Side-chain replacements in a minibinder against a DUF3284 protein

The target is a DUF3284 domain-containing protein from Lactobacillus: MRADTLTYRYVYQSPQNKLYQTLLDQQLKYFKYHDANITSLHEGDEISTNLKTKIRNLDSATTIKVTKIVPNKEFQLETHQPGDHNITQTFKFDKNVNGKNELVYSEQTNIKTVRGQSYFFLTALLYKFFYNRGMKKKLQYLDKIALGVA

The starting design is a four-helix minibinder of 93 residues: SKKEIVAEIFNIVSDVVDEQIEKIEFSRGEIMRMLHDVIEYLRKNGLIEYFIAKVAIQAEEDGLDEEFDEEEVVEILKSSGVDVDKVVELMAQ

This is the structural model for those sequences.
């Protein structure tokens, strides 16, 4: 199991173009909230924000950049945080080996982790669970919107 | 009870992760550090097997168990000092 990479595969029910547009519409709302001059998303668009979490009040200067748009096929973001921490998030739309419509979410980071027998792998295991669960809930929601039922 | 405490911790972690995913704002390193601290707390308070059982039950209920290799999970749990037999017993309750 790679600690610097996470993948989740979601079989979606809506038309590919509608789910893709729903995803981009959500991203546009977020980008526009931080920069009202952004009226549509383009490769190279970048915003600055300040990350906080419920567990830890950490103000973190963060930039988020759109790095790839392939209409109806691919959308990619790159997040930069203090300490040269980079996270790349990729959404790819395709058909799986069974011919079903599949959205593959992947996440890669350059954060080096020190391997420890008892905590490193257990921490990575829990991370995978909570993020896969959260991503599944988000993608199900977007799929419902794209189907016109939400 | 131990199950109630674990459920609250589970919900706190889930809420933090879900909020970052919804906003597409997150720090993988920060979440990994939070989970490490959660694991330490759970171990010190005799709650780790209860928490792992909760996660395993939830993974099955949410259809996420297919994303995990059972043999790899068991190896990780054993190498982390988690009592796998106790986890299985708790899941059966």
């Amino acid at each position: 199991m790679r600690a610097d990479t996470l993948t989740y595969r979601y079989v979606y029910q809506s038309p590919q173009n509608k789910l893709y547009q729903t995803l981009l519409d959500q991203q546009l709302k977020y980008f526009k909230y931080h920069d009202a001059n952004i009226t549509s998303l383009h490769e190279g668009d970048e915003i600055s924000t300040n990350l906080k979490t419920k567990i830890r009040n950490l103000d973190s200067a963060t930039t988020i950049k759109v790095t790839k748009i392939v209409p109806n096929k691919e959308f990619q973001l790159e997040t930069h945080q203090p300490g040269d921490h980079n996270i790349t998030q990729t959404f790819k739309f395709d058909k799986n080996v069974n011919g079903k419509n599949e959205l593959v979410y992947s996440e890669q980071t350059n954060i080096k982790t020190v391997r420890g027998q008892s905590y490193f792998f257990l921490t990575a295991l829990l991370y995978k669970f909570f993020y896969n669960r959260g991503m599944k809930k988000k993608l199900q929601y977007l799929d419902k919107i794209a189907l016109g039922v939400a | 009870s131990k199950k109630e405490i674990v459920a609250e911790i589970f919900n706190i972690v889930s809420d933090v992760v879900d909020e970052q995913i919804e906003k597409i704002e997150f720090s993988r390193g920060e979440i990994m550090r939070m989970l490490h601290d959660v694991i330490e707390y759970l171990r010190k308070n005799g709650l780790i097997e209860y928490f792992i059982a909760k996660v395993a039950i939830q993974a099955e209920e949410d259809g996420l168990d297919e994303e995990f290799d059972e043999e790899e999970v068991v190896e990780i749990l054993k190498s982390s000092g988690v009592d796998v037999d106790k986890v299985v017993e708790l899941m059966a309750q």

The site centres on a helical stretch of the target, rich in aromatics and leucines from Y119 to Y131 and then basic at R133, K137 and K138. All four binder helices touch this stretch, while the loop after helix 1 reaches toward target Q27, Y30 and L51. All structures here are computed, and every statement about binding comes from a prediction rather than a measurement.

The first mutant combines I24->Q, S27->T and E30->Q. In the first loop, I24 rests on target Q27 and S27 grazes target L51 and Q81; E30, in helix 2, meets target L58. The predicted effect on binding is about null. The new side chains only brush the target, Q24 at Y30, and binder E25 loses its hydrogen bond to that tyrosine. The start remains the working design.

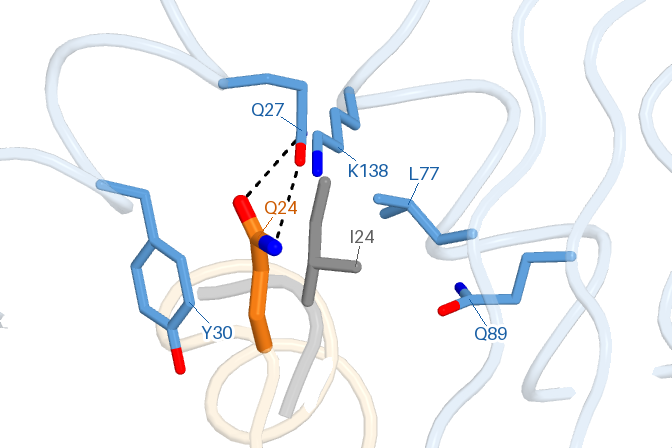
I24->Q near target Q27 and Y30, with the old side chain gray, the new one orange and target residues blue. The close-ups each come from a single predicted structure, whose polar contacts are dashed; the text goes by what most predictions agree on, which may be fewer bonds.

Next come F10->P, D18->H and E40->Q. In helix 1, F10 lies against target F129, F130 and R133, and D18 pairs with target K137; E40 touches target Y119. This set seems to hurt predicted binding. P10 keeps only target F130, the salt bridge goes, and Q40 makes no lasting contact. Proline, lacking a backbone NH, may also disturb the helix.

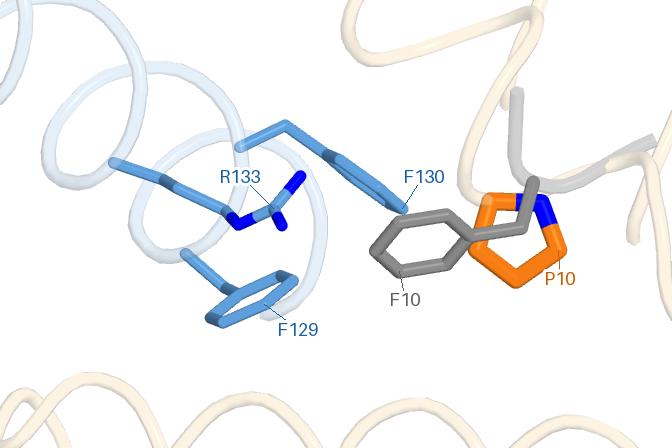
F10->P beside target F129, F130 and R133.

V17->W, R28->W and H36->N follow. V17 sits on target F130 and Y131, and H36 on target Y119; R28, opening helix 2, bonds to target E107 and the A3 backbone. The prediction flags an affinity loss. W17 adds target Y127, W28 reaches target I87 and I111, and N36 hydrogen-bonds to target T123, but these gains may not repay the arginine's lost polar bonds.

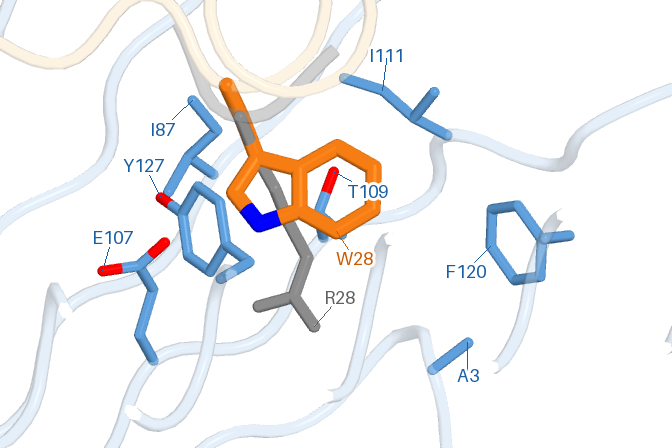
R28->W among target A3, I87, E107, I111 and Y127.

Another mutant joins F10->N to L64->F and F68->Q in the loop after helix 3. F10 and F68 both contact target F129, F68 also covers target L125 and K128, and L64 meets target N132 and R133. Predicted affinity seems to fall sharply. The binder can no longer be placed reliably, so there are no contacts to read; removing two aromatics from a hydrophobic patch is a plausible cause.

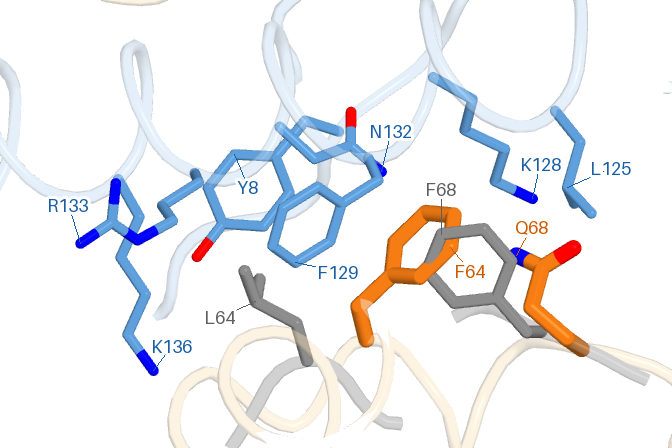
L64->F and F68->Q, laid onto the working design's pose, near target L125, K128, F129 and N132.

With E40->D, F68->M and S79->A, the contacts in question are E40 on target Y119 and F68 on target L125, K128 and F129; S79 has no stable partner. The computed effect on binding is essentially nil. M68 retains target L125 and F129, suggesting that a flexible hydrophobe can stand in for the ring, while D40 just skims target Y119. None is kept.

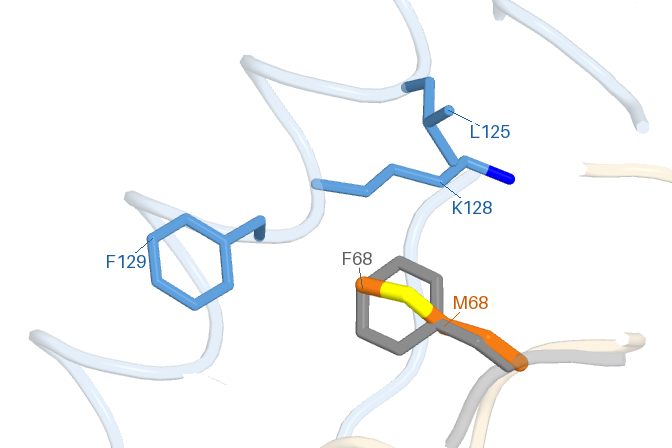
F68->M beside target L125, K128 and F129.

E22->F now accompanies I24->Q and S27->T. E22, late in helix 1, hardly reaches target Q26 and K138; I24 lies on target Q27, and S27 near target L51 and Q81. The combination seems to help predicted binding and becomes the working design. F22 settles against target K137, K138 and Y141, Q24 hydrogen-bonds to target Q27 and Y30, and T27 sits on target L51 and Q81. The loop pair brought no gain alongside E30->Q, so F22 is the likeliest contributor, though it is never tested alone. Lysine's long hydrocarbon stem can make a good seat for a ring.

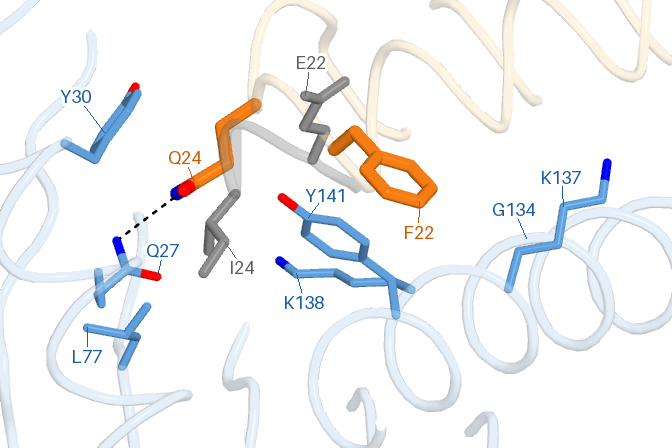
I24->Q and E22->F with target Q27, Y30, K137, K138 and Y141.

On that background come G29->S, E30->F and E67->Q. G29 has no steady partner, E30 now touches target T53 and pairs with R56, and loop residue E67 contacts target Y8 and K128. The model flags an affinity gain, and all three enter the working design. F30 lies on target T53 and K54, Q67 adds a hydrogen bond to the target R9 backbone, and S29 stays free. Binder R33 also no longer sits near target R56, so reduced repulsion may contribute along with the new bond and packing.

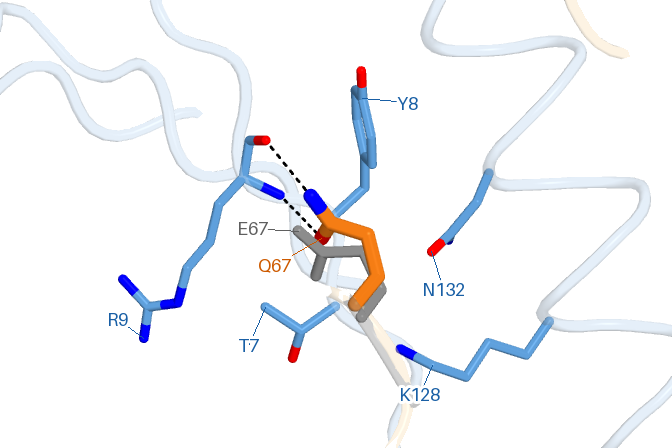
E67->Q near target Y8, R9 and K128.

The next mutant carries R28->W, Q67->R and S80->D. R28 holds target E107 and A3, Q67 bonds to target R9, and S80 in helix 4 touches target L122. The predicted effect is strongly unfavorable. R67 preserves the glutamine's contacts, but W28 again gives up the salt bridge and hydrogen bond, and D80 puts a charge against leucine. Either could be costly.

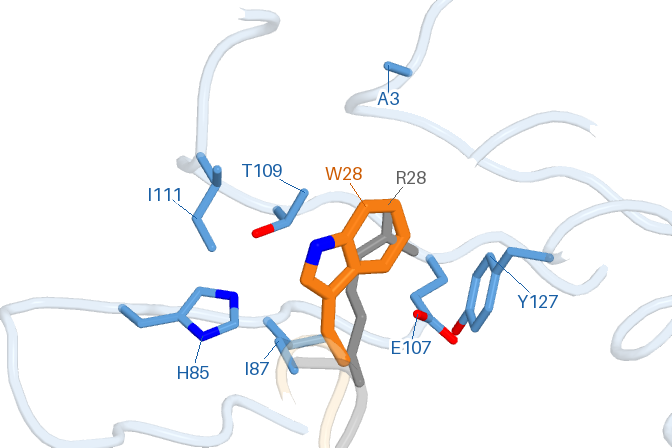
R28->W among target A3, H85, I87, E107 and Y127.

D18->Y, F51->M and F68->D alter the salt bridge to target K137, helix 3's contact with target L126 and F130, and the ring over target L125 and F129. They seem to weaken modelled binding. Neither Y18 nor M51 stays in contact, and D68 trades its packing for a salt bridge to target K128. An ion pair is apparently poor compensation for these losses.

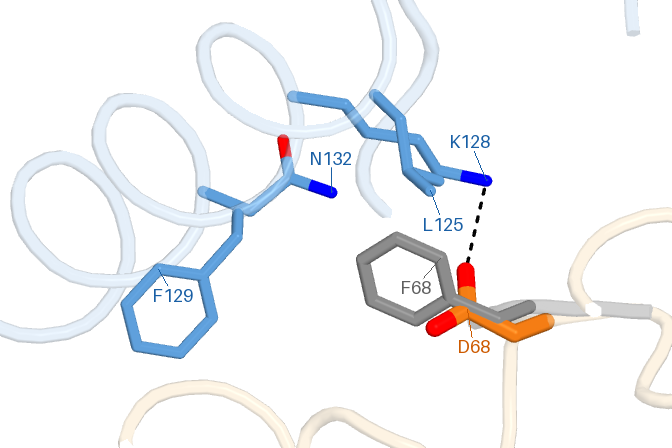
F68->D beside target L125, K128 and F129.

Then come F22->N, I39->A and R43->W. F22 lies on target K137, K138 and Y141; in helix 2, I39 fits among target Y119, L122, T123 and L126, and R43 hydrogen-bonds to that tyrosine. The calculation points to an affinity loss. N22 disengages, A39 reaches only target Y119, and W43 makes glancing contact, so lost packing at two separate patches probably explains it.

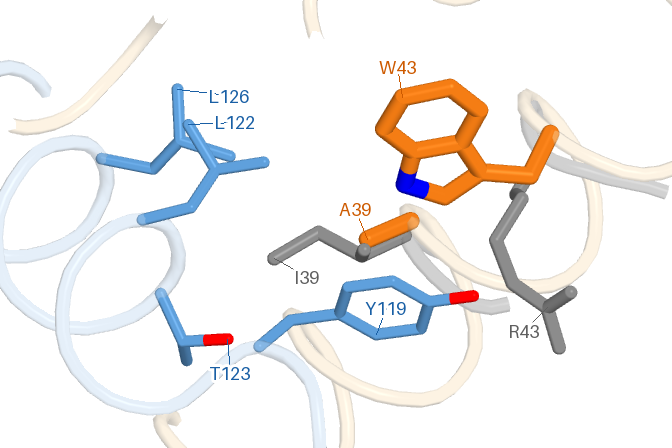
I39->A and R43->W with target Y119, L122, T123 and L126.

D18->E, F68->Y and E72->Y each enlarge a side chain. D18 pairs with target K137, F68 covers target L125, K128 and F129, and E72 in helix 4 bonds to the target M1 backbone. Predicted affinity seems greatly diminished. Yet those contacts survive, E18 adds a salt bridge to target R133, and Y68 bonds to the target F129 backbone. Binder T27 slips off target Q81, but the contacts do not explain so large a drop.

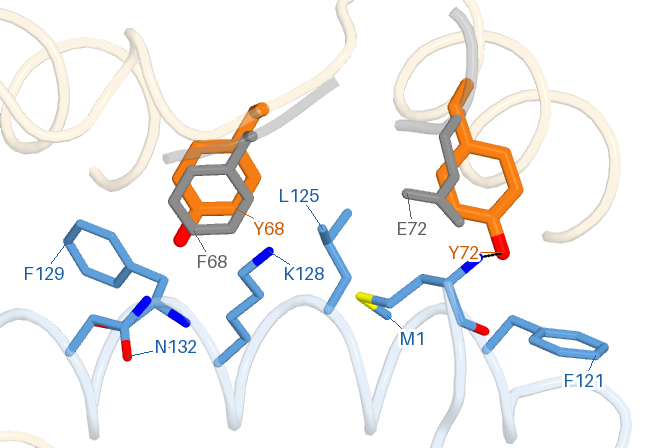
F68->Y and E72->Y near target M1, L125, K128 and F129.

V13->W, M32->F and V73->W introduce aromatics where V13 touches target F130, M32 target T123, A124 and Y127, and V73 target L125. The computed effect on binding is unfavorable. F32 adds target F120, but the tryptophans find no new partners and binder L35 loses target F130. The extra bulk may disturb an already close fit.

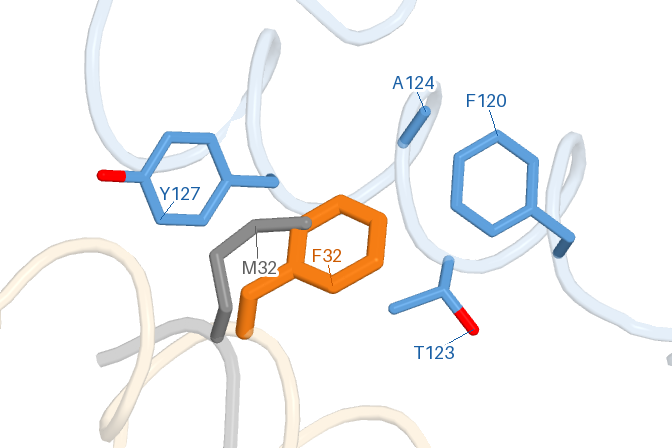
M32->F beside target F120, T123, A124 and Y127.

Next are V17->D, H36->K and I39->T. V17 rests on target F130 and Y131, H36 now only skirts target Y119 and T123, and I39 spans target Y119, L122, T123 and L126. These seem to hurt predicted binding badly. K36 lies on target Y119, but T39 nearly lets go and D17 sets a carboxylate against target F130. Polar groups probably pay heavily for shedding water on this hydrophobic face.

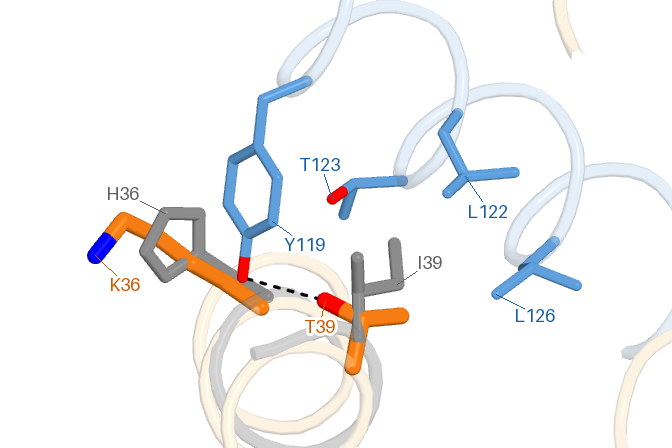
I39->T and H36->K with target Y119, L122, T123 and L126.

S14->A, M32->E and Q67->D replace residues that respectively hydrogen-bond to target R133, cover target T123, A124 and Y127, and bond to the target R9 backbone. The prediction signals lower affinity. Both hydrogen bonds disappear, and E32 loses target A124 while bringing charge to a largely nonpolar spot. Any of these could account for the decline.

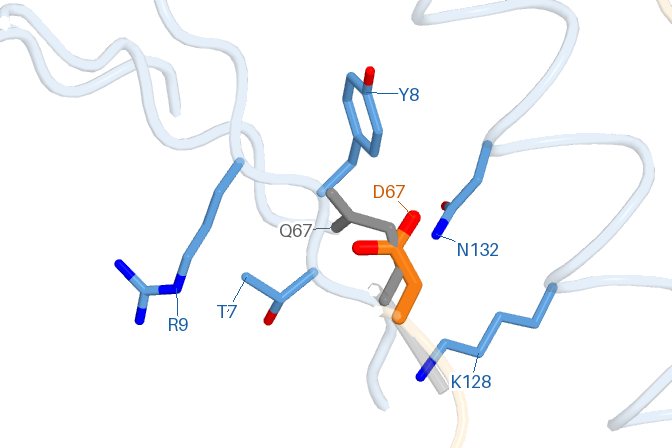
Q67->D near target Y8, R9 and K128.

Another mutant combines L35->W, D62->P and F68->L. L35 in helix 2 contacts target L126, Y127 and F130, D62 in helix 3 bonds to target R133 and K136, and F68 covers target L125, K128 and F129. Modelled affinity seems to diminish. W35 adds target T123, but P62 forfeits both polar bonds and L68 scarcely reaches target L125, losses that likely outweigh the gain.

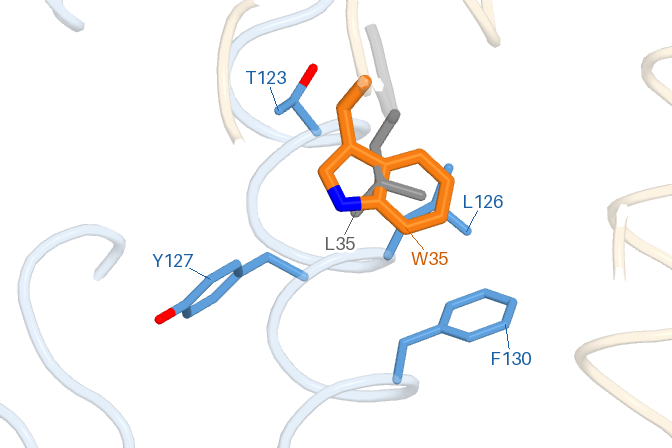
L35->W among target T123, L126, Y127 and F130.

D18->S comes with L77->M and V82->S. D18 pairs with target K137, while binder L77 and V82 lightly touch target L122. The predicted effect is unfavorable. S18 only grazes target G134, M77 has no lasting contact, and S82 stays marginal. The missing salt bridge is a reasonable suspect, though the other replacements could affect the binder's own packing.

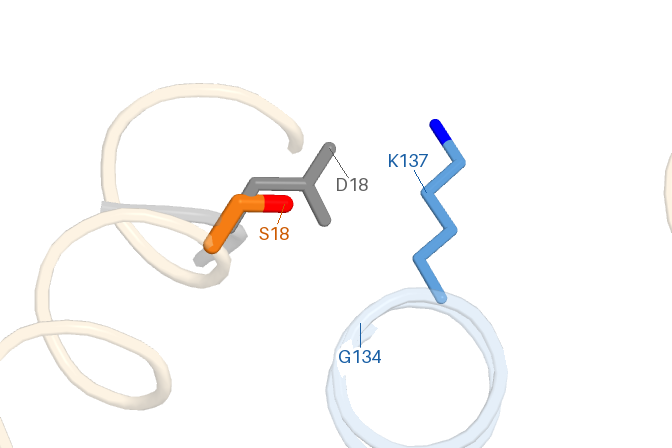
D18->S near target G134 and K137.

Q24->M, R28->I and F51->Y change the hydrogen bonds to target Q27 and Y30, the polar links to target E107 and A3, and the ring on target L126 and F130. They seem to hurt computed binding. M24 meets target Q27, F91 and K138, I28 adds target I111, and Y51 keeps its partners. Exchanging polar bonds for nonpolar contact again appears a poor trade here.

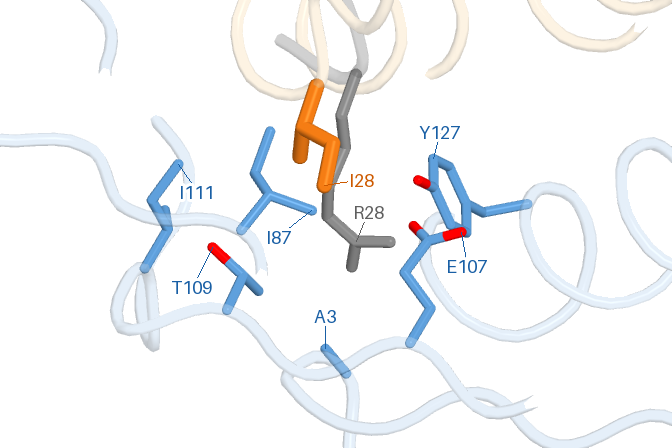
R28->I among target A3, I87, E107, I111 and Y127.

The best design by predicted binding carries E22->F, I24->Q, S27->T, G29->S, E30->F and E67->Q: SKKEIVAEIFNIVSDVVDEQIFKQEFTRSFIMRMLHDVIEYLRKNGLIEYFIAKVAIQAEEDGLDEQFDEEEVVEILKSSGVDVDKVVELMAQ

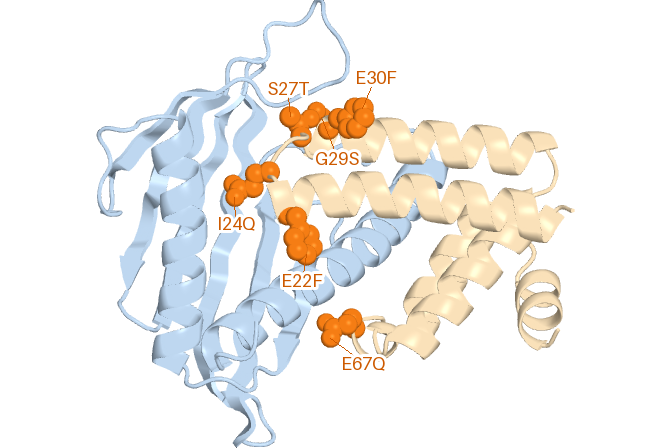
The final complex, with the target pale blue, the binder pale orange and side chains that differ from the start as orange spheres.

The predictions favor a closely fitted hydrophobic face against the target's Y119 to Y131 stretch: phenylalanines at binder positions 10, 51 and 68, with V13, V17, M32, L35 and I39 around them. Methionine seems tolerated at 68. At the edges they favor binder F22 against target K137, K138 and Y141, T27 on target L51 and Q81, and F30 by target T53 and K54.

They also favor specific polar partners: binder R28 for target E107, binder D18 and D62 for target K137 and R133, and glutamines at 24 and 67 for target Q27 and the R9 backbone. Because replacements always come in groups, each preference is an inference. The predictions argue against charged or shortened side chains on the hydrophobic face, tryptophans where smaller residues already fit, prolines in the contact helices, and giving up binder R28's polar bonds for more packing.